# Side-chain swaps in a nanobody against a phage gp6-like connector protein

The target is a phage gp6-like head-tail connector protein from bacteria.

Target sequence: MAITLDEMKKYLRVDFTDDDALIEKLMSEAKNRCLDILRIEADKKATLDTSSISNFDMALMYCVAYTYEHREDCDYKSLNLTLRALLYADREARF

Starting nanobody, numbered sequentially along its chain: QVQLQESGGGLVQAGGSLRLSCAASGNTSSIDLMGWYRQAPGKEREFVAAIRKRGLILYADSVKGRFTISRDNAKNTVYLQMNSLKPEDTAVYYCASLSNGYWGQGTQVTVSS

The two are predicted to dock like this:
């Protein structure tokens, strides 16, 4: 899966280019955060295909939107709780 | 602390419609992303739809085009309009405040063929 900068900007309702580098950085950070949350077993992380995770795009978009709006006052506990709820919704209960 | 109260569940024939409501009370200023999950007997809980206070709407692929989530911020209430219902939509539907981990008690939706 690859959400483009333009797709992300449409989602954020950003129609200017001044924040393009920031948004790209936030997209990269969001991907890493979502992958960290998806830790089922360490030896499966390297082979995980994120295109097989039906909610991955939604979790990534939420994470970027949240961090874009809360760059200086991000509540990471609340963010991680939300991302866990989104990412584990389409998996069999493992917790 | 936040309390969530679901309503609107029931029995409906396939092809029919239901509208679920979830009213939030308590410390509602801490609420951002609210949504709906569902769990059929013997199955895992699955995501249905979510809506942020501002702008974000998310749907599971299985319900896109049939379900519409909306929000009335003045009433702290989220709605799920479910159209073109199928027997596969039969489940207990739970409202959730995802950002702080609060869940409602669930409302039964049963779709007969």
């Amino acid at each position: 899966m690859a959400i483009t900068l333009d797709e992300m900007k449409k989602y954020l309702r950003v129609d200017f280019t001044d924040d393009d580098a920031l948004i790209e950085k936030l997209m990269s950070e969001a991907k890493n955060r979502c992958l960290d949350i998806l830790r089922i077993e360490a030896d499966k992380k390297a082979t995980l295909d994120t295109s097989s995770i039906s909610n991955f795009d939604m979790a990534l978009m939420y994470c970027v939107a949240y961090t874009y709006e809360h760059r200086e006052d991000c509540d990471y506990k609340s963010l991680n709780l939300t991302l866990r709820a989104l990412l584990y919704a389409d998996r069999e209960a493992r917790f | 602390q936040v309390q969530l109260q679901e309503s609107g569940g029931g029995l409906v024939q396939a092809g029919g419609s239901l509208r679920l409501s979830c009213a939030a009370s308590g410390n509602t200023s801490s609420i951002d992303l609210m949504g709906w999950y569902r769990q059929a007997p013997g199955k895992e809980r699955e995501f249905v739809a979510a809506i942020r206070k501002r702008g974000l709407i998310l749907y599971a692929d299985s319900v896109k085009g049939r379900f519409t989530i909306s929000r009335d911020n003045a009433k702290n209430t989220v709605y799920l309009q479910m159209n073109s219902l199928k027997p596969e939509d039969t489940a207990v539907y739970y409202c959730a405040s995802l950002s702080n981990g609060y869940w409602g008690q669930g409302t039964q939706v049963t779709v007969s063929s």

All structures and changes in binding described here come from prediction, not from measurement.

## I57->P and Y59->R

The first mutant alters two CDR2 residues: I57, which has no steady target contact, and Y59, which grazes target M58. The pair is predicted to improve binding and becomes the template, the design on which further swaps are made.

P57 only brushes target Y11, and R59 target M58. Their neighbours change more: binder R54, L56 and L58 gain contacts with target E69, R13 and M61, respectively, while L56 leaves target Y62. The loop may be better seated, though neither swap can be credited alone.

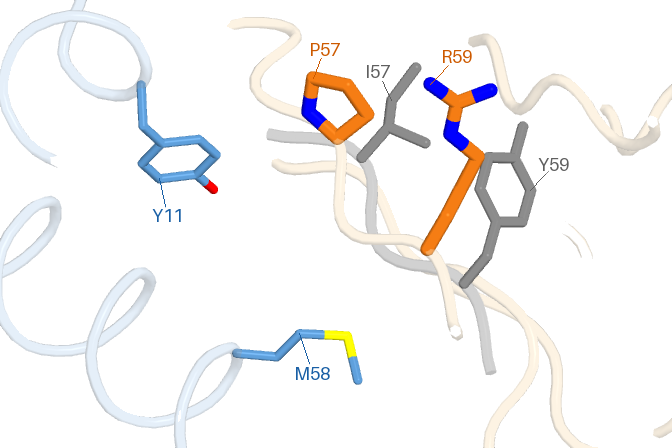
I57->P and Y59->R near target Y11 and M58, with old side chains in gray, new ones in orange and target residues in blue. Throughout, dashed lines are the polar contacts of just the one model drawn; some don't hold up in repeat predictions, and the text doesn't count them.

## L58->G

This swap removes a CDR2 side chain that lies against target Y11, M58 and M61. It is predicted to impair binding and is dropped. The mutant cannot be placed reliably on the target, but lost hydrophobic contact and a looser loop are plausible causes.

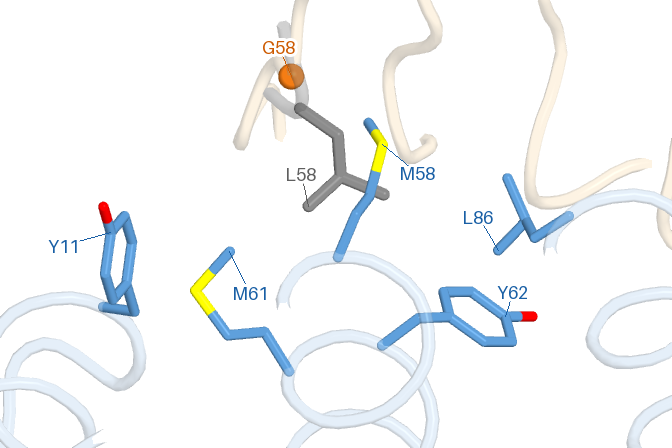
L58->G beside target Y11, M58, M61, Y62 and L86.

## G55->L and L98->F

The backbone of binder G55 hydrogen-bonds to target R13. In CDR3, L98 makes a backbone hydrogen bond to target T82 and rests on target A85 and L86. Together the swaps are predicted to impair binding, so the template stands.

No dependable pose emerges. Leucine may disturb a turn that suits glycine, but this mutant cannot separate the two swaps.

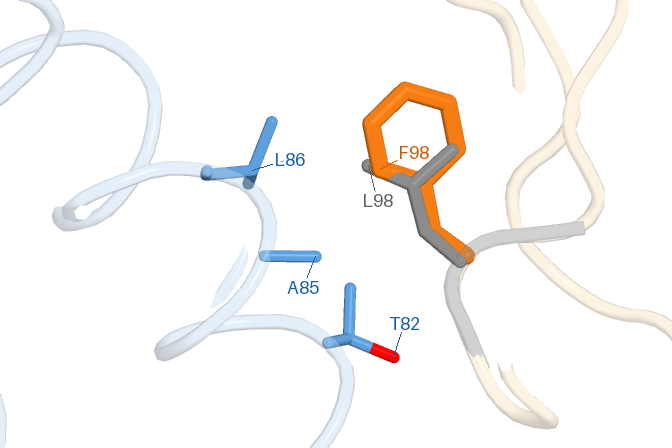
L98->F beside target T82, A85 and L86.

## L98->A

Here the same leucine, bonded to target T82 and covering A85 and L86, is shortened to alanine. The prediction is impaired binding, and L98 stays.

A98 scarcely reaches target A85 and E92. Binder L58 trades target M61 for Y62 and L86, and binder S99 picks up target L81. A methyl group is probably too small to cover this nonpolar stretch of helix.

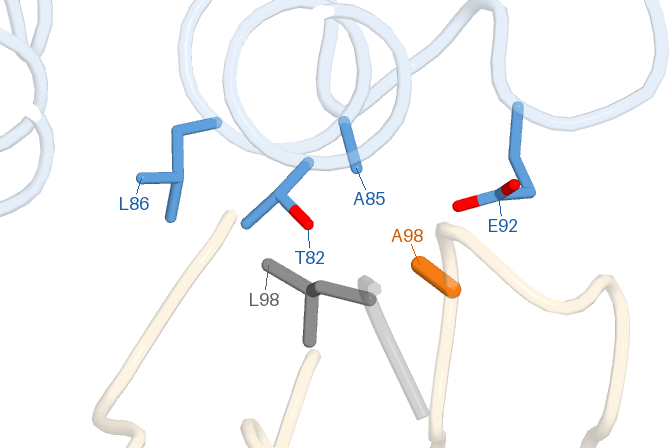
L98->A with target T82, A85, L86 and E92.

## L56->Q, R59->A and L98->F

Binder L56 contacts target Y11 and R13, R59 skims target M58, and L98 sits on the target helix at T82, A85 and L86. The triple swap is predicted to improve binding, and all three changes enter the template.

Q56 lies against target Y11 and hydrogen-bonds to its backbone, while A59 remains peripheral. F98 covers the same helix residues without the backbone bond. Binder D32 and Y37 add contacts with target Y62 and F95, respectively, binder R45 bonds to the backbone of target A89, and binder E44 leaves the like-charged target D90. Any of these could contribute.

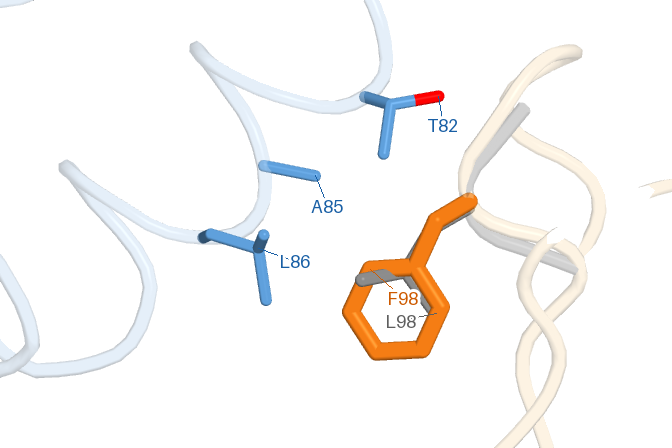
L98->F against target T82, A85 and L86.

## F98->L

Binder F98, which covers target T82, A85 and L86, reverts to leucine. Predicted binding is essentially unchanged, and the template keeps F98.

Leucine touches the same residues, although some contacts elsewhere lapse, including binder Y37 with target F95. The aromatic ring is therefore unlikely to explain the triple mutant's gain.

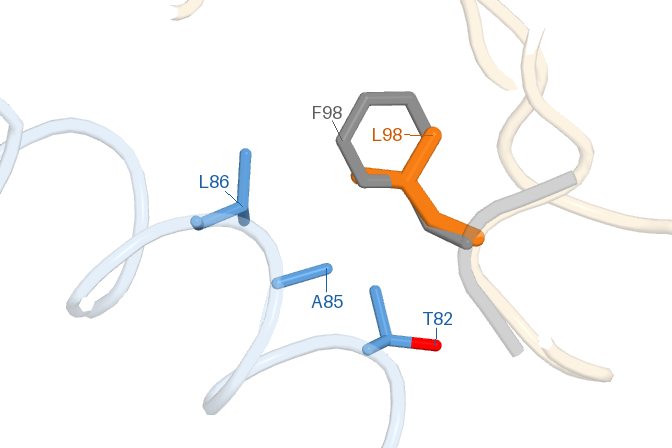
F98->L against target T82, A85 and L86.

## Q56->L

This reversion replaces the glutamine that touches target Y11 and bonds to its backbone. It is predicted to impair binding, so Q56 is retained.

L56 contacts target Y11 and R13 and bonds to Y11 through its own backbone. The contacts that binder D32, Y37 and R45 gained in the triple mutant disappear. Glutamine thus seems to account for at least part of that gain, perhaps because its amide suits the exposed target backbone in this version of the loop.

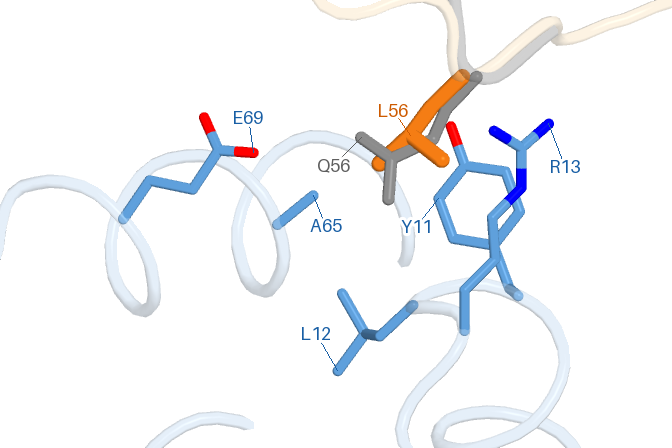
Q56->L among target Y11, L12, R13, A65 and E69.

## D32->Q and P57->R

In CDR1, D32 leans on target Y62 and hydrogen-bonds to it, while binder P57 lightly touches target Y11. Swapping both is predicted to impair binding severely, and neither is kept.

Q32 contacts target Y66 instead of Y62, R57 still only grazes target Y11, and binder F98 loses target T82. The cost may come from the missing Y62 bond, the loss of proline's rigidity, or both.

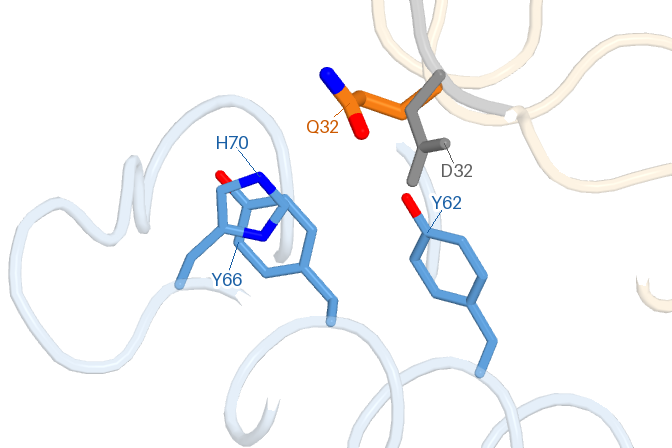
D32->Q near target Y62, Y66 and H70.

## L33->T, P57->G and L58->M

Binder L33 nestles among target Y62, T82 and L86, P57 brushes target Y11, and L58 meets target Y11 and M58. A large impairment of binding is predicted, and the mutant is set aside.

Its pose is too uncertain to show contacts. Making a nonpolar contact residue polar while loosening CDR2 could be responsible, but no swap is isolated.

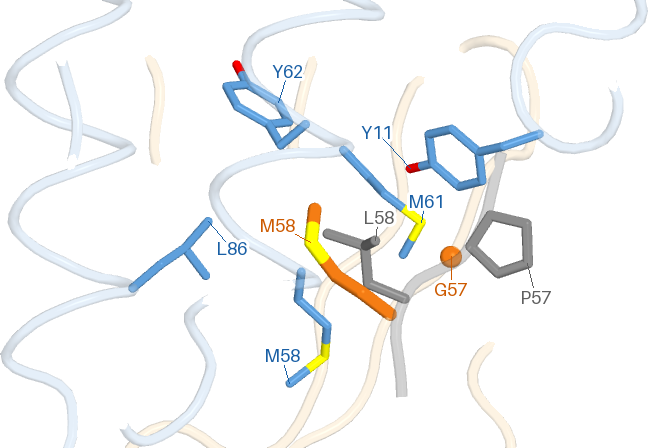
Binder L58->M and P57->G near target Y11, M58, M61, Y62 and L86.

## R54->Y

Binder R54 forms a salt bridge with target E69 and a backbone hydrogen bond to target R13. Tyrosine here is predicted to impair binding, so arginine remains.

Y54 preserves the backbone bond but not the E69 contact, and several framework contacts with target F95 also go. Losing the positive charge near the glutamate is a likely reason.

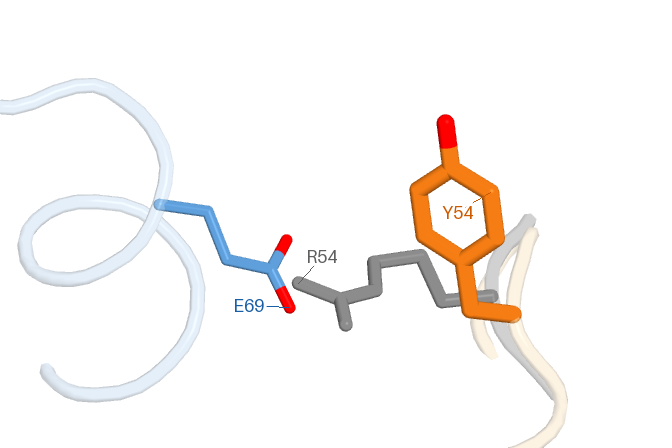
R54->Y beside target E69.

## Q56->F

An aromatic ring replaces the glutamine that bonds to the backbone of target Y11. The swap is predicted to impair binding greatly and is not carried forward.

F56 contacts target Y11 and L12 and makes a backbone bond to Y11, but binder R45 and F47 lose their hydrogen bonds to target A89 and D90. Phenylalanine fares worse than leucine, which suggests that bulk adds a cost beyond the missing amide.

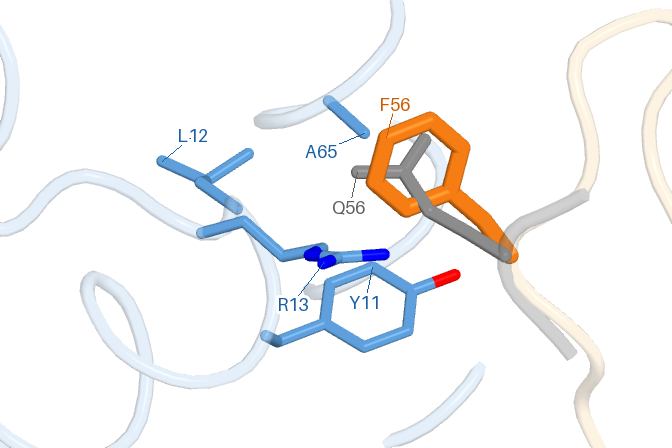
Q56->F among target Y11, L12, R13 and A65.

## Q56->L and F98->L

Both leucines return, replacing Q56 at target Y11 and F98 over target T82, A85 and L86. Binding is predicted to be impaired, leaving the template as it is.

L56 contacts target Y11 and R13, and L98 covers the same patch as F98. New hydrogen bonds from binder R52 and S99 to target A65 and S78 accompany losses at binder D32, Y37 and R45. The single reversions point to position 56 as the likely cause.

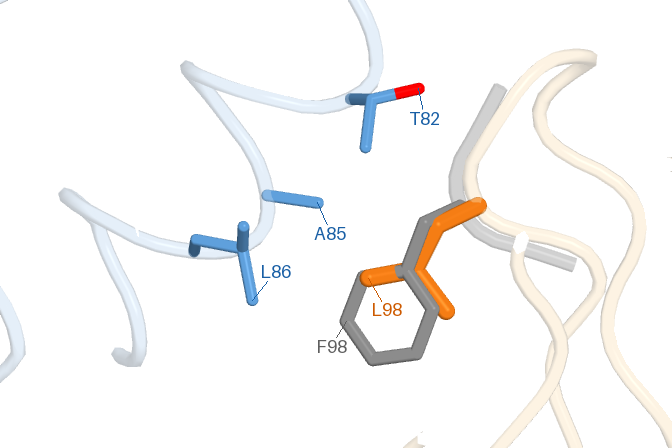
F98->L over target T82, A85 and L86.

## L33->F and L58->G

This mutant enlarges L33, which touches target Y62, T82 and L86, and removes the L58 side chain from target Y11 and M58. The combination is predicted to impair binding sharply and is discarded.

F33 keeps leucine's partners and also reaches target M58, which G58 now hardly touches. L58->G was already unfavorable alone on an earlier template, and the larger ring apparently does not make up for it.

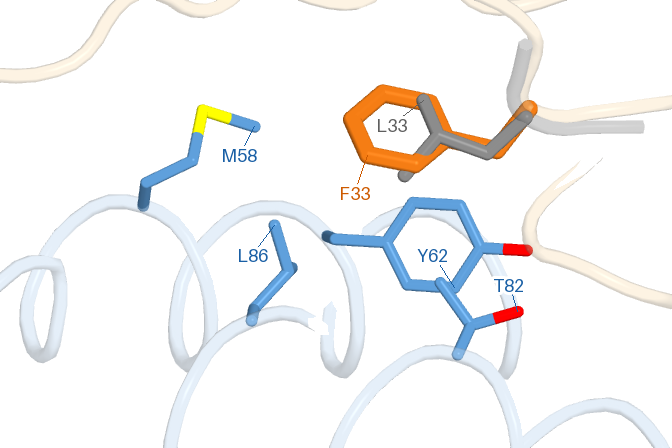
L33->F with target M58, Y62, T82 and L86.

## L58->I and S99->R

Binder L58 rests on target Y11 and M58, and the backbone of S99 in CDR3 hydrogen-bonds to target T82. These swaps are predicted to impair binding heavily, so the template holds.

No trustworthy pose is available to explain why. Isoleucine's branching near the backbone or arginine's bulk beside the helix could each spoil the fit.

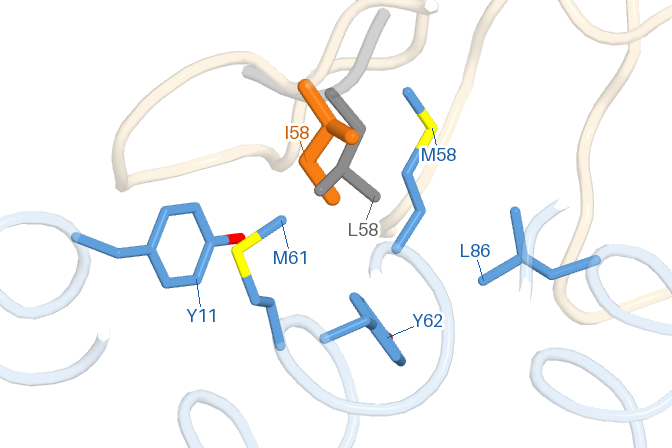
L58->I beside target Y11, M58, M61, Y62 and L86.

## R52->V and F98->D

In CDR2, R52 lies along target Y62 and A65 and forms a salt bridge with target E69. Binder F98 covers target T82, A85 and L86. Predicted binding is strongly impaired by the pair, and both are dropped.

The mutant's placement is uncertain. A carboxylate against alanine and leucine would be costly to desolvate, though the valine's share is unknown.

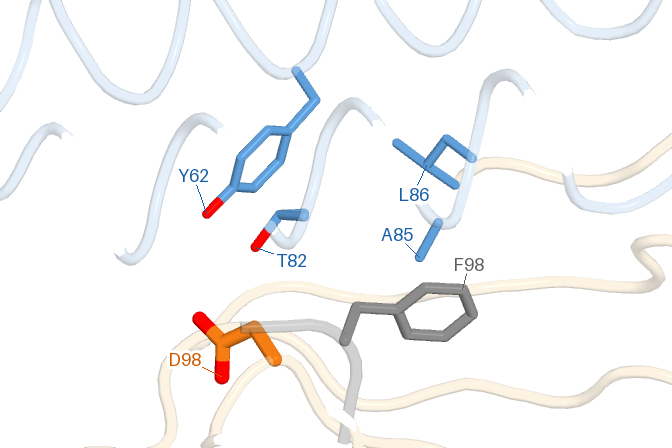
F98->D, with the mutant laid onto the template's pose, near target Y62, T82, A85 and L86.

## L58->F and S99->T

L58, on target Y11 and M58, becomes aromatic, while S99, bonded through its backbone to target T82, gains a methyl group. This is predicted to impair binding by a wide margin, and the template is unchanged.

F58 adds target Y62 to its contacts, but T99 loses the hydrogen bond and only skims target S78, L81 and T82. Binder R54 also loses its bond to target R13. Either larger side chain may push the loops out of position.

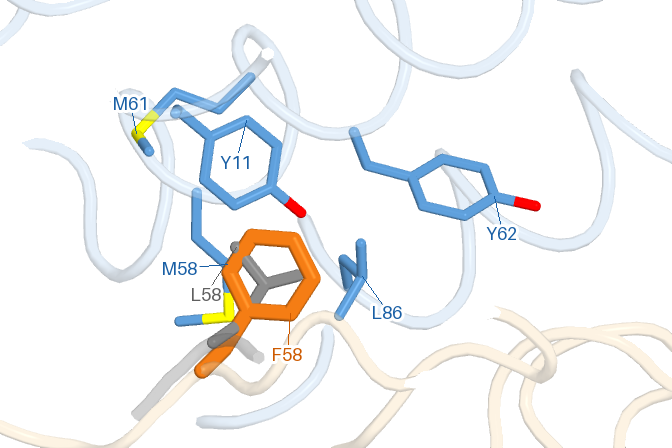
L58->F among target Y11, M58, M61, Y62 and L86.

## R52->S and Q56->L

Serine replaces the arginine that spans target Y62, A65 and E69, and leucine replaces the glutamine at target Y11. The pair is predicted to improve binding and becomes the template.

S52 makes only slight contact with target Y62, and L56 lies against target Y11 and R13. Binder R54 now bonds to the backbone of target L12 in place of its bond to R13. Since Q56->L alone was unfavorable on the same template, the gain depends on R52->S. The small side chain may let CDR2 settle in a way that outweighs the lost salt bridge.

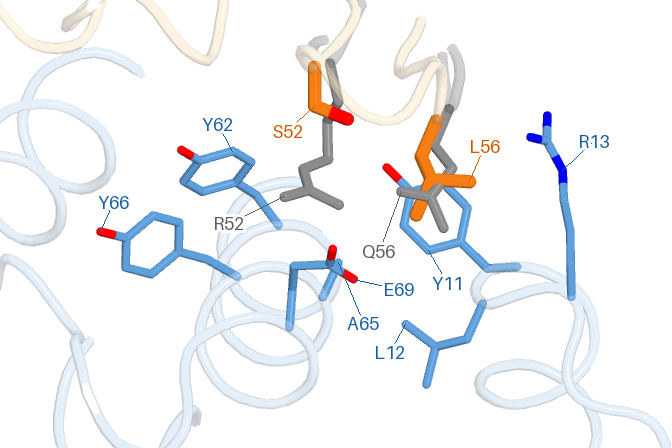
Q56->L and R52->S near target Y11, R13, Y62, A65 and E69.

## F98->L

In this template F98 touches target A85 and L86 but no longer T82. Swapping it for leucine is predicted to improve binding, and the template takes L98.

Leucine reaches all three residues, although binder E44 moves close to the like-charged target D90. The same swap was neutral earlier, so the altered CDR2 may seat the nanobody in a way that favors the smaller side chain.

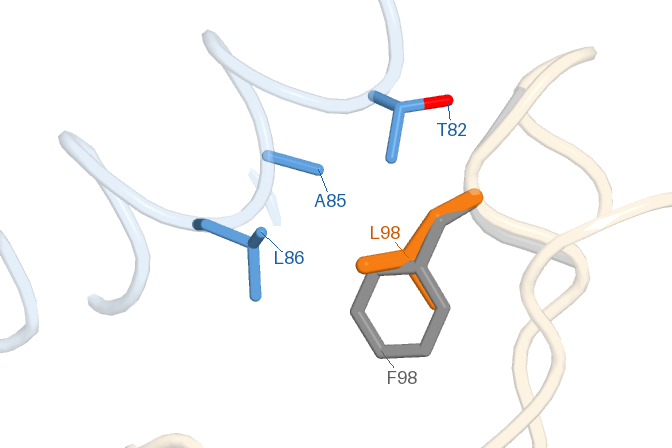
F98->L beside target T82, A85 and L86.

## L33->Y

Binder L33, now touching target Y62 and T82, becomes tyrosine. The swap is predicted to impair binding severely and is rejected.

Y33 keeps target Y62 and hydrogen-bonds to target Y11, but the pose shifts. Binder D32 loses its bond to target Y62, and binder Y37 its bond to the backbone of target A85. The tyrosine probably cannot fit without displacing these contacts.

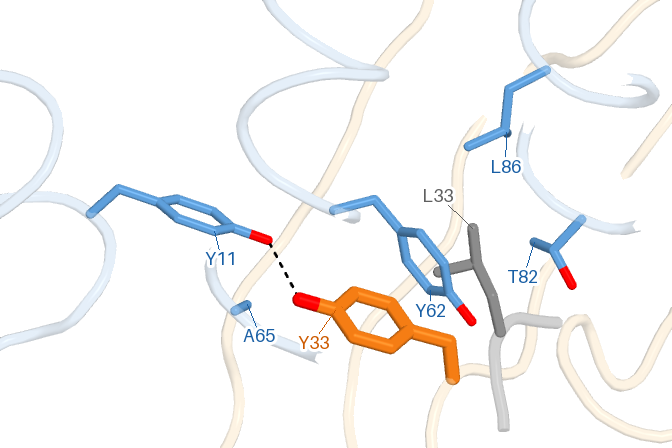
L33->Y among target Y11, Y62, A65, T82 and L86.

## R52->S, I57->P and Y59->A: the final design

The best design is the template left by the last F98->L swap. It differs from the start at only three CDR2 positions, yet is predicted to bind far better, with a confidently modelled interface.

Final sequence: QVQLQESGGGLVQAGGSLRLSCAASGNTSSIDLMGWYRQAPGKEREFVAAISKRGLPLAADSVKGRFTISRDNAKNTVYLQMNSLKPEDTAVYYCASLSNGYWGQGTQVTVSS

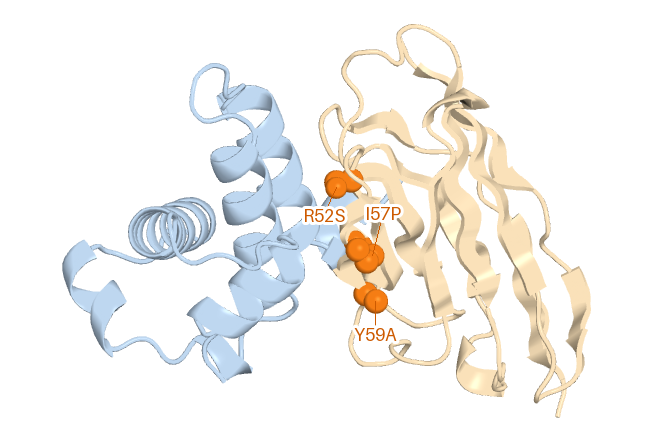
The whole final complex, with the target in pale blue, the binder in pale orange and the side chains that differ from the start as orange spheres.

The predictions favor medium-sized nonpolar side chains at the core of the interface: binder L33 on target Y62 and T82, L58 on target Y11, M58 and M61, and L98 on target T82, A85 and L86. Hydrogen bonds surround them, from binder D32 to target Y62, Y37 to the backbone of target A85, and the S99 backbone to target T82. Framework F47 on target M58 and L86, and W103 on target A93 and F95, extend the surface, though neither was varied.

In CDR2, they favor a loop whose residues 54 to 57 follow target Y11 to R13 through hydrogen bonds involving the backbone, with arginine at 54, glycine at 55 and proline at 57. The last two were only varied alongside other swaps. Glutamine beats leucine at 56 when 52 is arginine, but serine at 52 with leucine at 56 does better still.

The predictions disfavor glycine at binder position 58, alanine at 98, tyrosine at 33 or 54, and phenylalanine at 56. Combined mutants also caution against a charge at 98, extra bulk at 99 and replacing D32. They favor keeping the loops seated together over adding any single new contact.